Designing a minibinder against FlgN

One isoleucine in the target site does double duty: it packs against a tryptophan of the starting binder, and their backbones share a hydrogen bond. The target is the flagellar biosynthesis protein FlgN from Clostridiaceae, and the binder is a 69-residue minibinder. All structures and changes in binding described here come from computation, not experiment.

Target sequence: MSKSVEQLITVLKREYDIYRDYIDLAKKKKEIIIKGNIKELDHITGLEQDMILNMGKVDKIRVAIVGNLLNELKVKEVGSIGELVPYLEEQDRSKLIGLKDKLDKVLQEIQELNELNGKLIQQSLEYIDFNINLATSANTQGSTYGNRADEKNVKNKPNVFDVKI

Starting design: MSLTDIIIAYLKAGAAQLENEIMFAEMLKKIARRWYGDDEIADKYEERADELKEEYEELKKKIERAKKQ

This is the structural model for those sequences.
């Protein structure tokens, strides 16, 4: 069996493990965003950056290993893992397809967590902007709005002065 | 810590998060296109990265304005 195929299987397992570790970090980050602890958020965002950079390094290693494998197989290029596996023996093909399926699921979970964390941070930023604008507007408007100024909505509801208190 | 300092700290935290999301989206775009052969998914990551870059630039402007106050 080719040493390059063994290296490819090894690096894909490493990619899977790194992606799993990233998911664990992203879940912790979600809790930190919700708590609003800025120092913890800054720290965990730095750890996240280090993981993303490491993912990039491992991806470059995988690209190099695939290049070596294609040279060994006398294949000019492939556009995907699906185009590579027909050139391999059955047992290696089966391992790579299994790893691809695991990686597909993990990458989808990462996408969902990143979107959630991004939305949570954006909501925190919007909340800060709103409170700044409210404080500024209160100095210039001279009127008071909304008794239940807002279990879910902003205090800048349209002119609630006309509403009974 | 002043209210301005608190605002700048949150804006910087948001910018750092956007920077990481951009890096990650760019990496996932390349992996989806070149390794998994999924152009539809890769295009979604590219669009996501472009949206995040716009948000990042707007946030950088907010940081600079907050520093001048």
């Amino acid at each position: 069996m080719s040493k390059s195929v063994e290296q490819l299987i090894t690096v894909l397992k490493r990619e899977y493990d790194i992606y799993r570790d990233y998911i664990d970090l992203a879940k912790k980050k979600k809790e930190i965003i919700i708590k609003g602890n800025i120092k913890e958020l800054d720290h965990i965002t730095g750890l996240e950056q280090d993981m993303i950079l490491n993912m990039g390094k491992v991806d470059k290693i995988r690209v190099a290993i695939v290049g070596n494998l294609l040279n060994e197989l006398k294949v000019k290029e492939v556009g995907s893992i699906g185009e590579l596996v027909p050139y391999l023996e059955e047992q290696d093909r089966s391992k790579l397809i299994g790893l691809k399926d695991k990686l597909d699921k993990v990458l989808q979970e990462i996408q969902e967590l990143n979107e959630l964390n991004g939305k949570l941070i954006q909501q925190s930023l919007e909340y800060i902007d709103f409170n700044i604008n409210l404080a500024t507007s209160a100095n210039t408007q001279g009127s008071t709005y909304g008794n239940r100024a807002d279990e879910k909505n902003v205090k800048n509801k349209p002119n609630v002065f006309d509403v009974k208190i | 810590m002043s209210l301005t300092d608190i605002i700048i700290a949150y804006l910087k935290a948001g910018a750092a998060q956007l920077e990481n999301e951009i890096m990650f989206a760019e990496m996932l775009k390349k992996i989806a296109r070149r390794w998994y052969g999924d152009d539809e998914i890769a295009d979604k990551y590219e669009e996501r990265a472009d949206e995040l870059k716009e948000e990042y630039e707007e946030l950088k402007k907010k940081i600079e304005r907050a520093k001048k106050q």

That pair is target I81 and binder W35. The binder's long first helix lies along a mostly helical site, from I7 against target I128 to Y36 against target K100. Each trial makes a mutation in the best design so far and is compared with that design.

1. Problem: What happens when I31P puts a proline in the binder's first helix? Solution: Predicted binding is about the same. The isoleucine only grazes target R62 and L107, the proline grazes target G79, and binder Y36 loses its packing against target K100. Proline usually strains a helix, and the contacts do not explain why it is tolerated. The starting design stays.

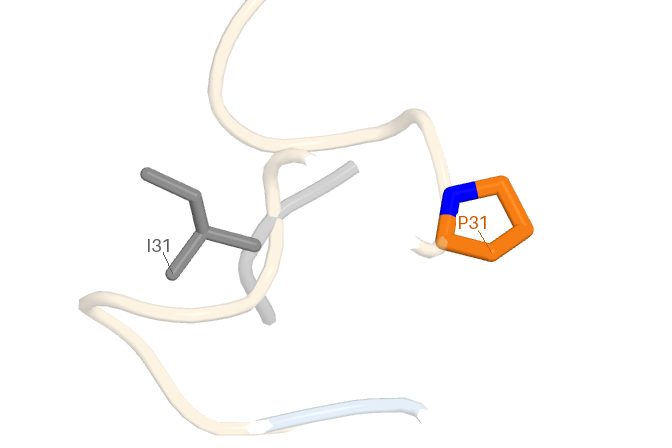
I31P, with the old binder laid onto the new pose, old side chain gray and new orange; target residues, otherwise blue, are too distant to be drawn. Here and below, any dashes link polar atoms that lie close in one sampled model; only those that persist from model to model count as bonds in the text.

2. Problem: How does N20H, an amide-to-ring change midway along that helix, fare? Solution: Predicted affinity hardly moves, so N20 remains. Histidine repeats what asparagine does, hydrogen bonding to target E48 and resting against E48 and I52.

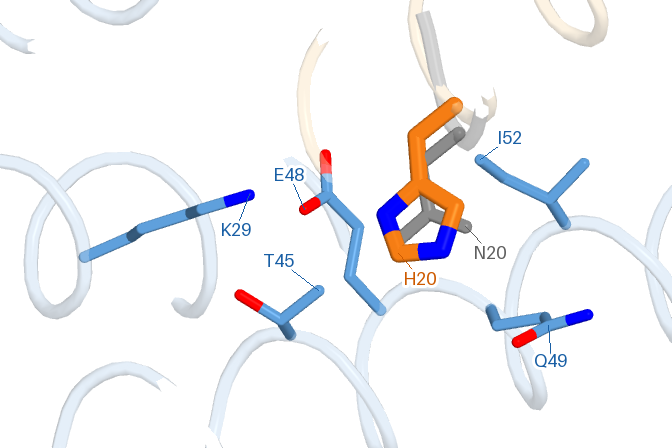
N20H beside target K29, T45, E48, Q49 and I52.

3. Problem: What does M27F do, two turns farther along? Solution: Predicted binding is far stronger, and this becomes the best design so far. Methionine packs only against target M55, whereas phenylalanine also reaches Y19, G56 and D59. The pose shifts, and binder F24 leaves target Y22. Glycine has no side chain, so target G56 probably leaves a hollow that a flat ring covers well, with Y19 as an aromatic neighbour.

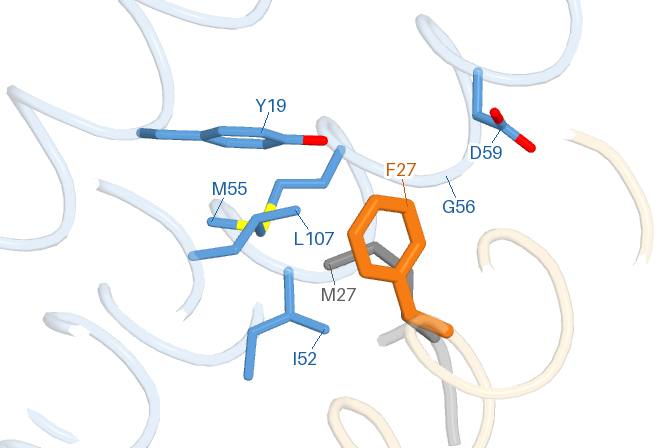
M27F among target Y19, M55, G56 and D59.

4. Problem: Does A9R, adding a positive charge early in the helix, matter? Solution: Predicted affinity is essentially unchanged, and alanine stays. Arginine keeps the contact with target I38 and adds a salt bridge to D42. Such charge pairs often gain little because water competes for both partners.

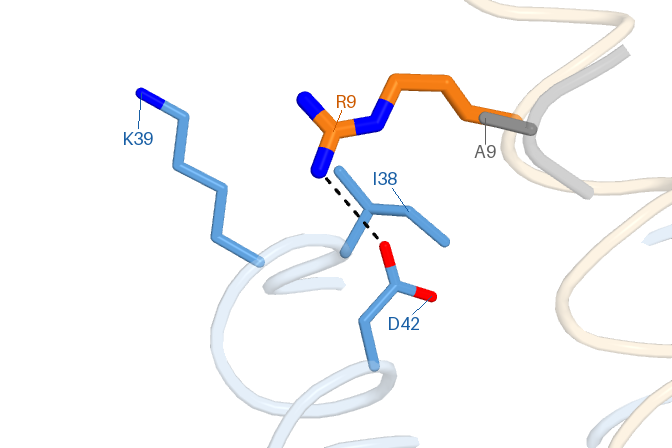
A9R near target I38, K39 and D42.

5. Problem: What if N20E makes position 20 acidic? Solution: The design is predicted to bind about as well, and the mutation is dropped. Asparagine's hydrogen bonds to target E48 and the T45 backbone give way to a hydrogen bond with target Y22 and a salt bridge with K29. Repulsion from target E48 may offset these gains, as may binder F24 losing target M55.

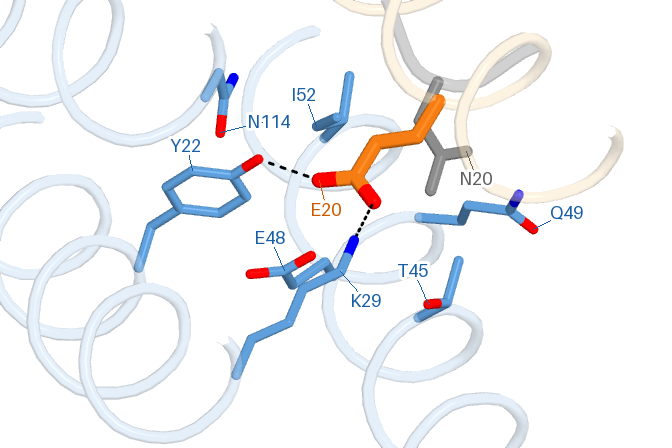
N20E with target Y22, K29, T45, E48 and Q49.

6. Problem: What follows when F27G removes the side chain at position 27? Solution: Predicted affinity is far lower, so F27 is retained. The ring's packing against target Y19, M55, G56 and D59 disappears, and glycine makes no lasting contact. The pose shifts, and new packing by binder M1, I7 and Y10 evidently cannot compensate. Glycine may also loosen the helix.

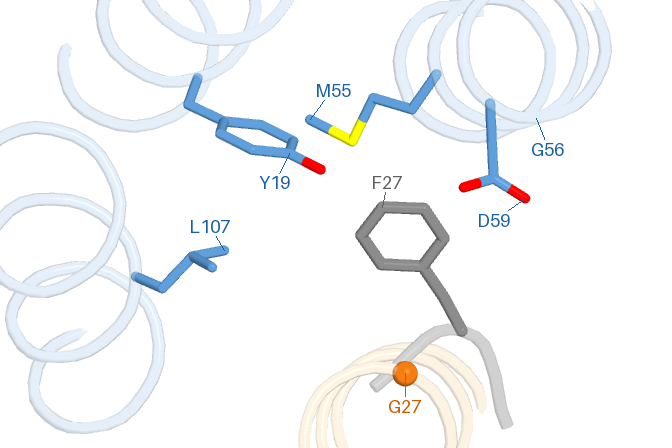
F27G facing target Y19, M55, G56 and D59.

7. Problem: How does F24I, trading a mid-helix ring for a branched chain, turn out? Solution: Predicted binding holds level, and F24 stays. Both residues touch target I110, while isoleucine exchanges target M55 and Q111 for Y22, I52 and N114. This patch seems to accept more than one hydrophobic shape.

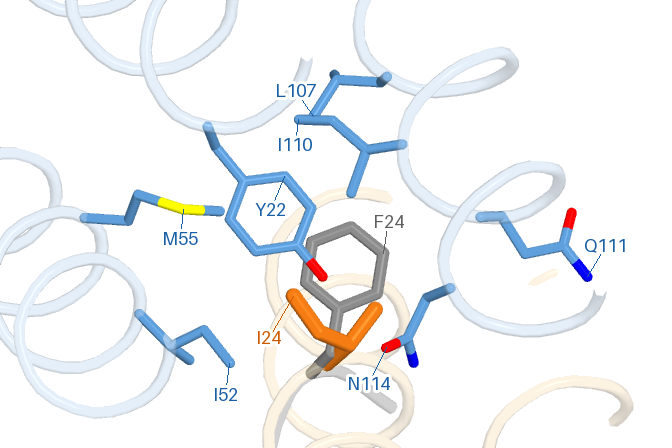
F24I amid target Y22, I52, M55, I110, Q111 and N114.

8. Problem: What is the effect of T4M, near the start of the helix? Solution: It is expected neither to help nor to hurt, and is set aside. Neither threonine nor the longer methionine holds a steady contact with the target.

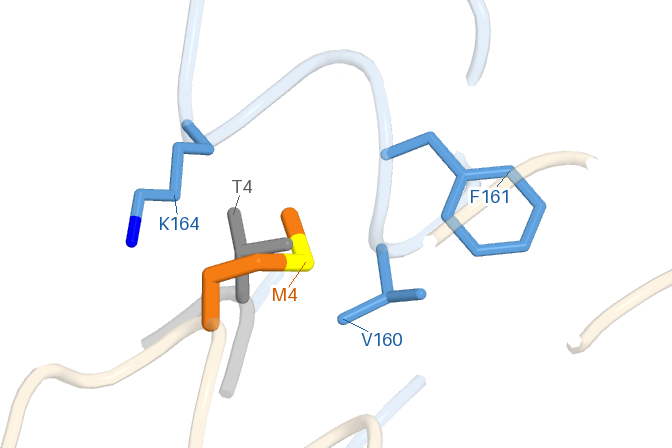
T4M with target V160, F161 and K164.

9. Problem: Does removing a mid-helix charge with E19S change anything? Solution: Predicted affinity is similar, so E19 remains. Either side chain merely brushes target Q49, and new packing between binder I7 and target I128 brings no evident benefit.

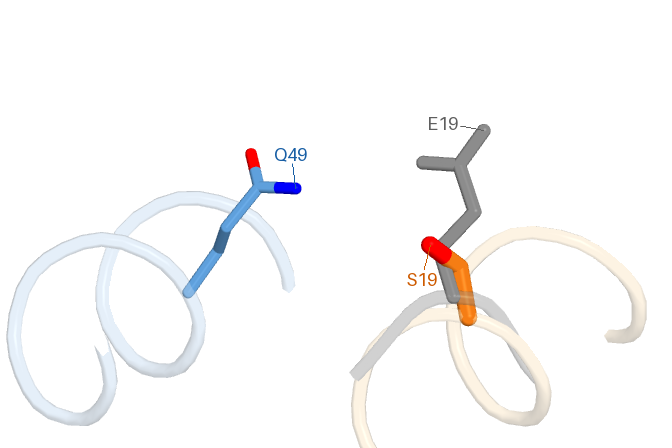
E19S next to target Q49.

10. Problem: What about E21D, which shortens a nearby acid? Solution: There is little change in predicted binding, and E21 stays. Glutamate only skims target N114 and G118, so aspartate probably gives up little by falling out of reach. Elsewhere, binder I7 gains target I128 and binder F24 loses target M55.

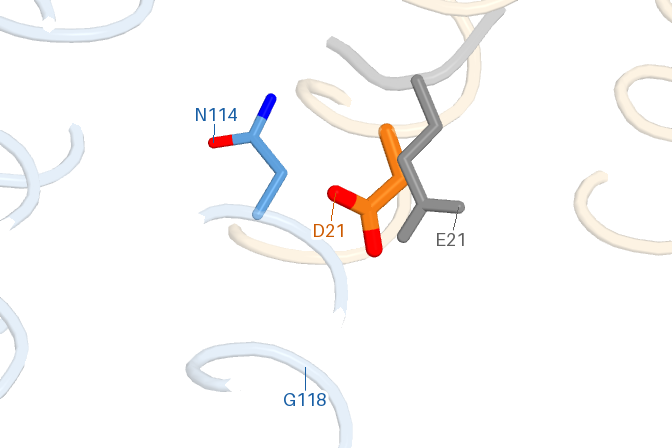
E21D near target N114 and G118.

11. Problem: What comes of I7L, which moves a side-chain branch early in the helix? Solution: The design is predicted to bind better, so L7 joins F27 in the best design so far. Isoleucine lies against target I132 and F161, leucine against target I128 and I132. Binder I6 also gains target I128, while binder Y36 stops packing against target D104. Leucine may fit this hydrophobic stretch more closely, and it generally favors helices more than isoleucine does.

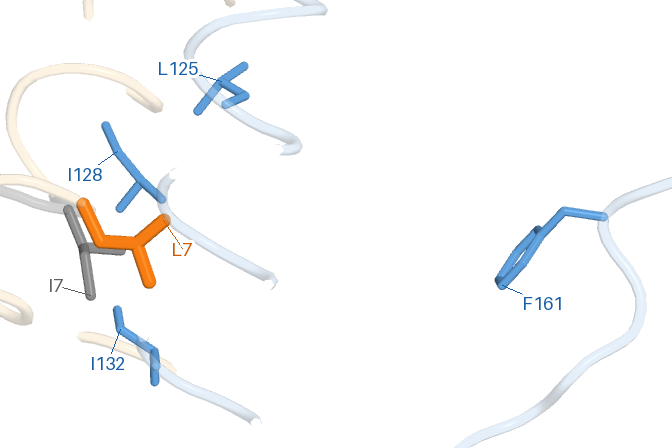
I7L among target L125, I128, I132 and F161.

12. Problem: What happens when Y36F removes a hydroxyl at the helix's far end? Solution: Predicted affinity stays about level, and tyrosine is kept. Phenylalanine still leans on target K100 and replaces the hydrogen bond to D104 with packing, while binder W35 gains target L84. The hydroxyl appears dispensable.

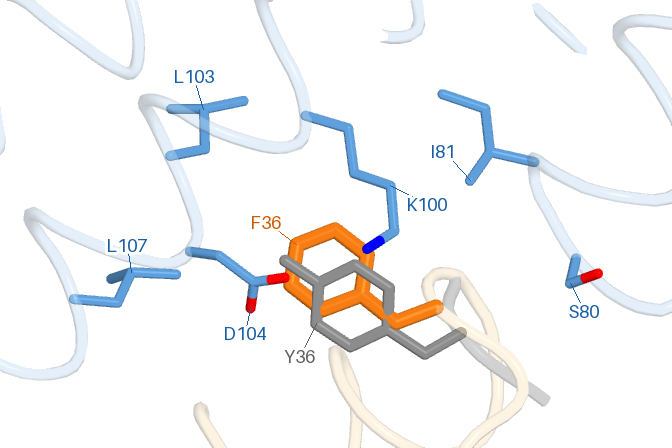
Y36F beside target I81, K100, L103 and D104.

13. Problem: How does the design respond to R34H, late in the same helix? Solution: It is predicted to bind much as before, so R34 stays. The salt bridge to target D59 is lost, and histidine just grazes target G79. Binder W35 trades target L12 for L84, and binder Y36 settles against target D104. The bridge may be worth little, or this repacking may cover its loss.

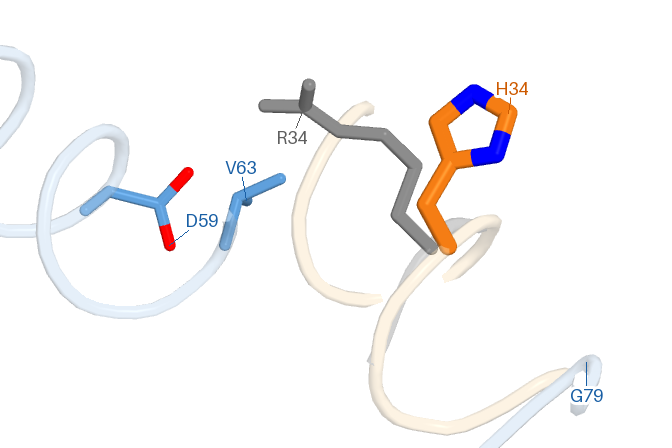
R34H with target D59, V63 and G79.

14. Problem: What does L7M, with its unbranched chain, do? Solution: Predicted binding is comparable, and leucine remains. Methionine preserves the packing against target I128 and I132 and adds D129. It too is hydrophobic and comfortable in a helix, which may explain the tie.

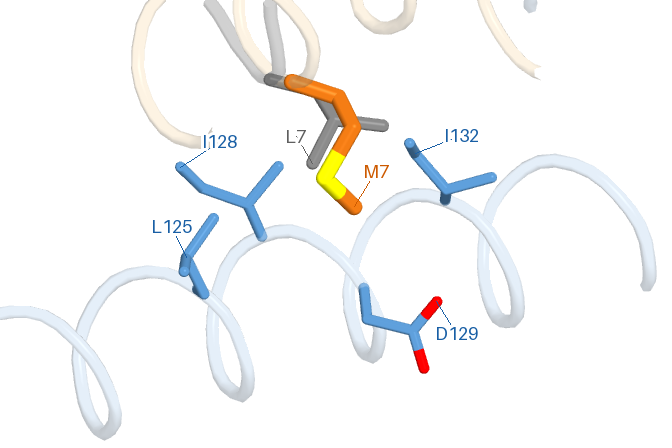
L7M alongside target L125, I128, D129 and I132.

15. Problem: What if F27N places an amide at position 27? Solution: The design is predicted to bind far worse, and F27 is kept. Asparagine scarcely reaches target Y19 and loses M55, G56 and D59. Binder Y10 and N20 also lose hydrogen bonds to the target backbone, though some new packing appears elsewhere. Like glycine, asparagine probably offers too little nonpolar surface for this patch.

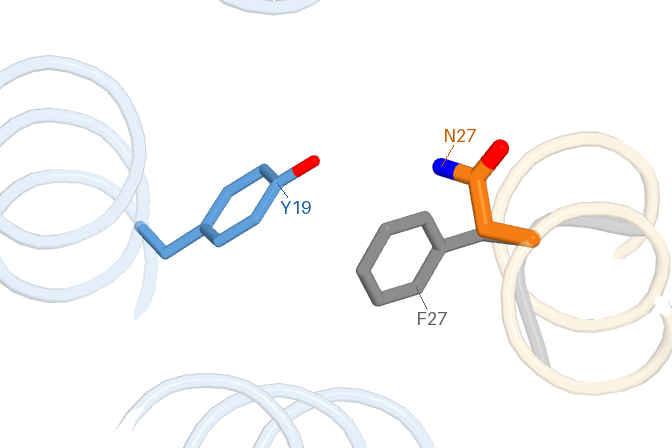
F27N near target Y19, with the old binder laid onto the new pose.

16. Problem: What is the result of Y10T, a smaller residue early in the helix? Solution: Predicted affinity barely changes, and Y10 stays. Threonine holds on to target L125 and I128 but gives up I38, S124 and the hydrogen bond to the G36 backbone. The contacts do not explain why these losses cost so little.

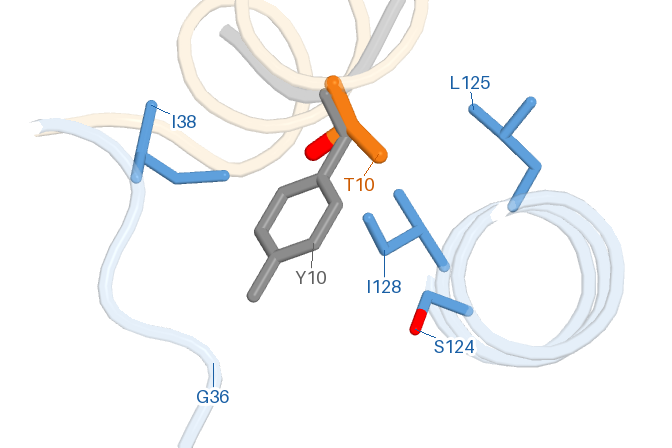
Y10T amid target G36, I38, S124, L125 and I128.

17. Problem: Does L3I, at the helix's near end, make a difference? Solution: Predicted binding is much the same, so leucine is retained. Both isomers rest against target I132, and binder W35 gains target L84 without apparent effect.

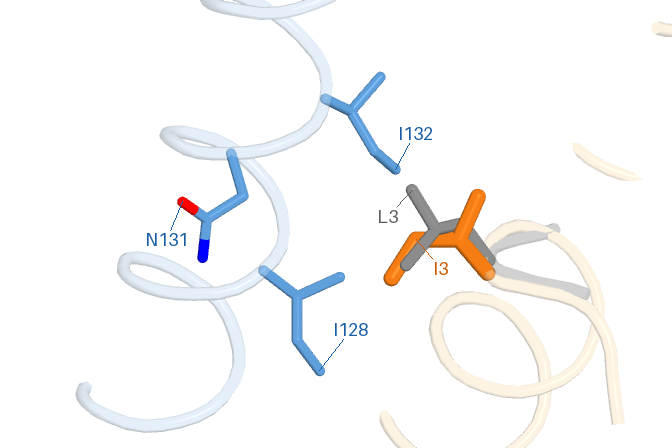
L3I near target I128, N131 and I132.

18. Problem: How does R34N, a short neutral replacement, fare? Solution: No appreciable change in affinity is predicted, and R34 remains. Asparagine loses the salt bridge to target D59 and only brushes G79 and S80. Binder W35 and Y36 repack as they do with histidine, again suggesting that the bridge can be spared.

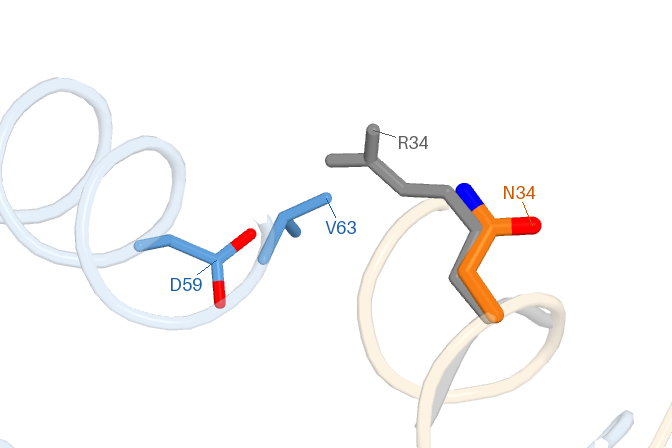
R34N beside target D59 and V63.

The best design overall carries M27F and I7L. It is predicted to bind far better than the starting design, and its interface is modelled with confidence.

Final design: MSLTDILIAYLKAGAAQLENEIMFAEFLKKIARRWYGDDEIADKYEERADELKEEYEELKKKIERAKKQ

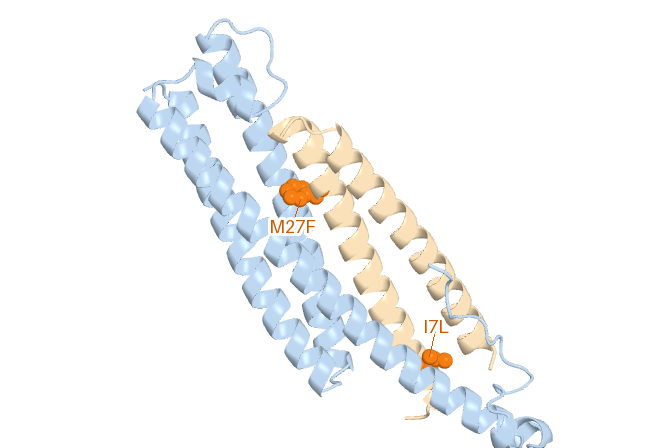
The final complex, with the target pale blue, the binder pale orange and the side chains changed by M27F and I7L as orange spheres.

The predictions favor a long helix that presents well-fitted hydrophobic side chains to FlgN. Binder position 27 matters most among those tested, preferring an aromatic ring over target Y19, M55, G56 and D59. At binder position 7, leucine or methionine suits target I128 and I132. Binder position 24 accepts phenylalanine or isoleucine, position 36 tyrosine or phenylalanine, and position 10 tyrosine or threonine. Binder W35, against target I81, and binder Q17, hydrogen bonded to target K29, also sit in the modelled interface, but their importance is untested.

Polar changes at binder positions 9, 19, 20, 21 and 34 leave predicted affinity about level, even when they make or break a salt bridge. The predictions therefore favor attending to hydrophobic fit before adding charge pairs and, above all, avoiding a tiny or small polar residue at position 27.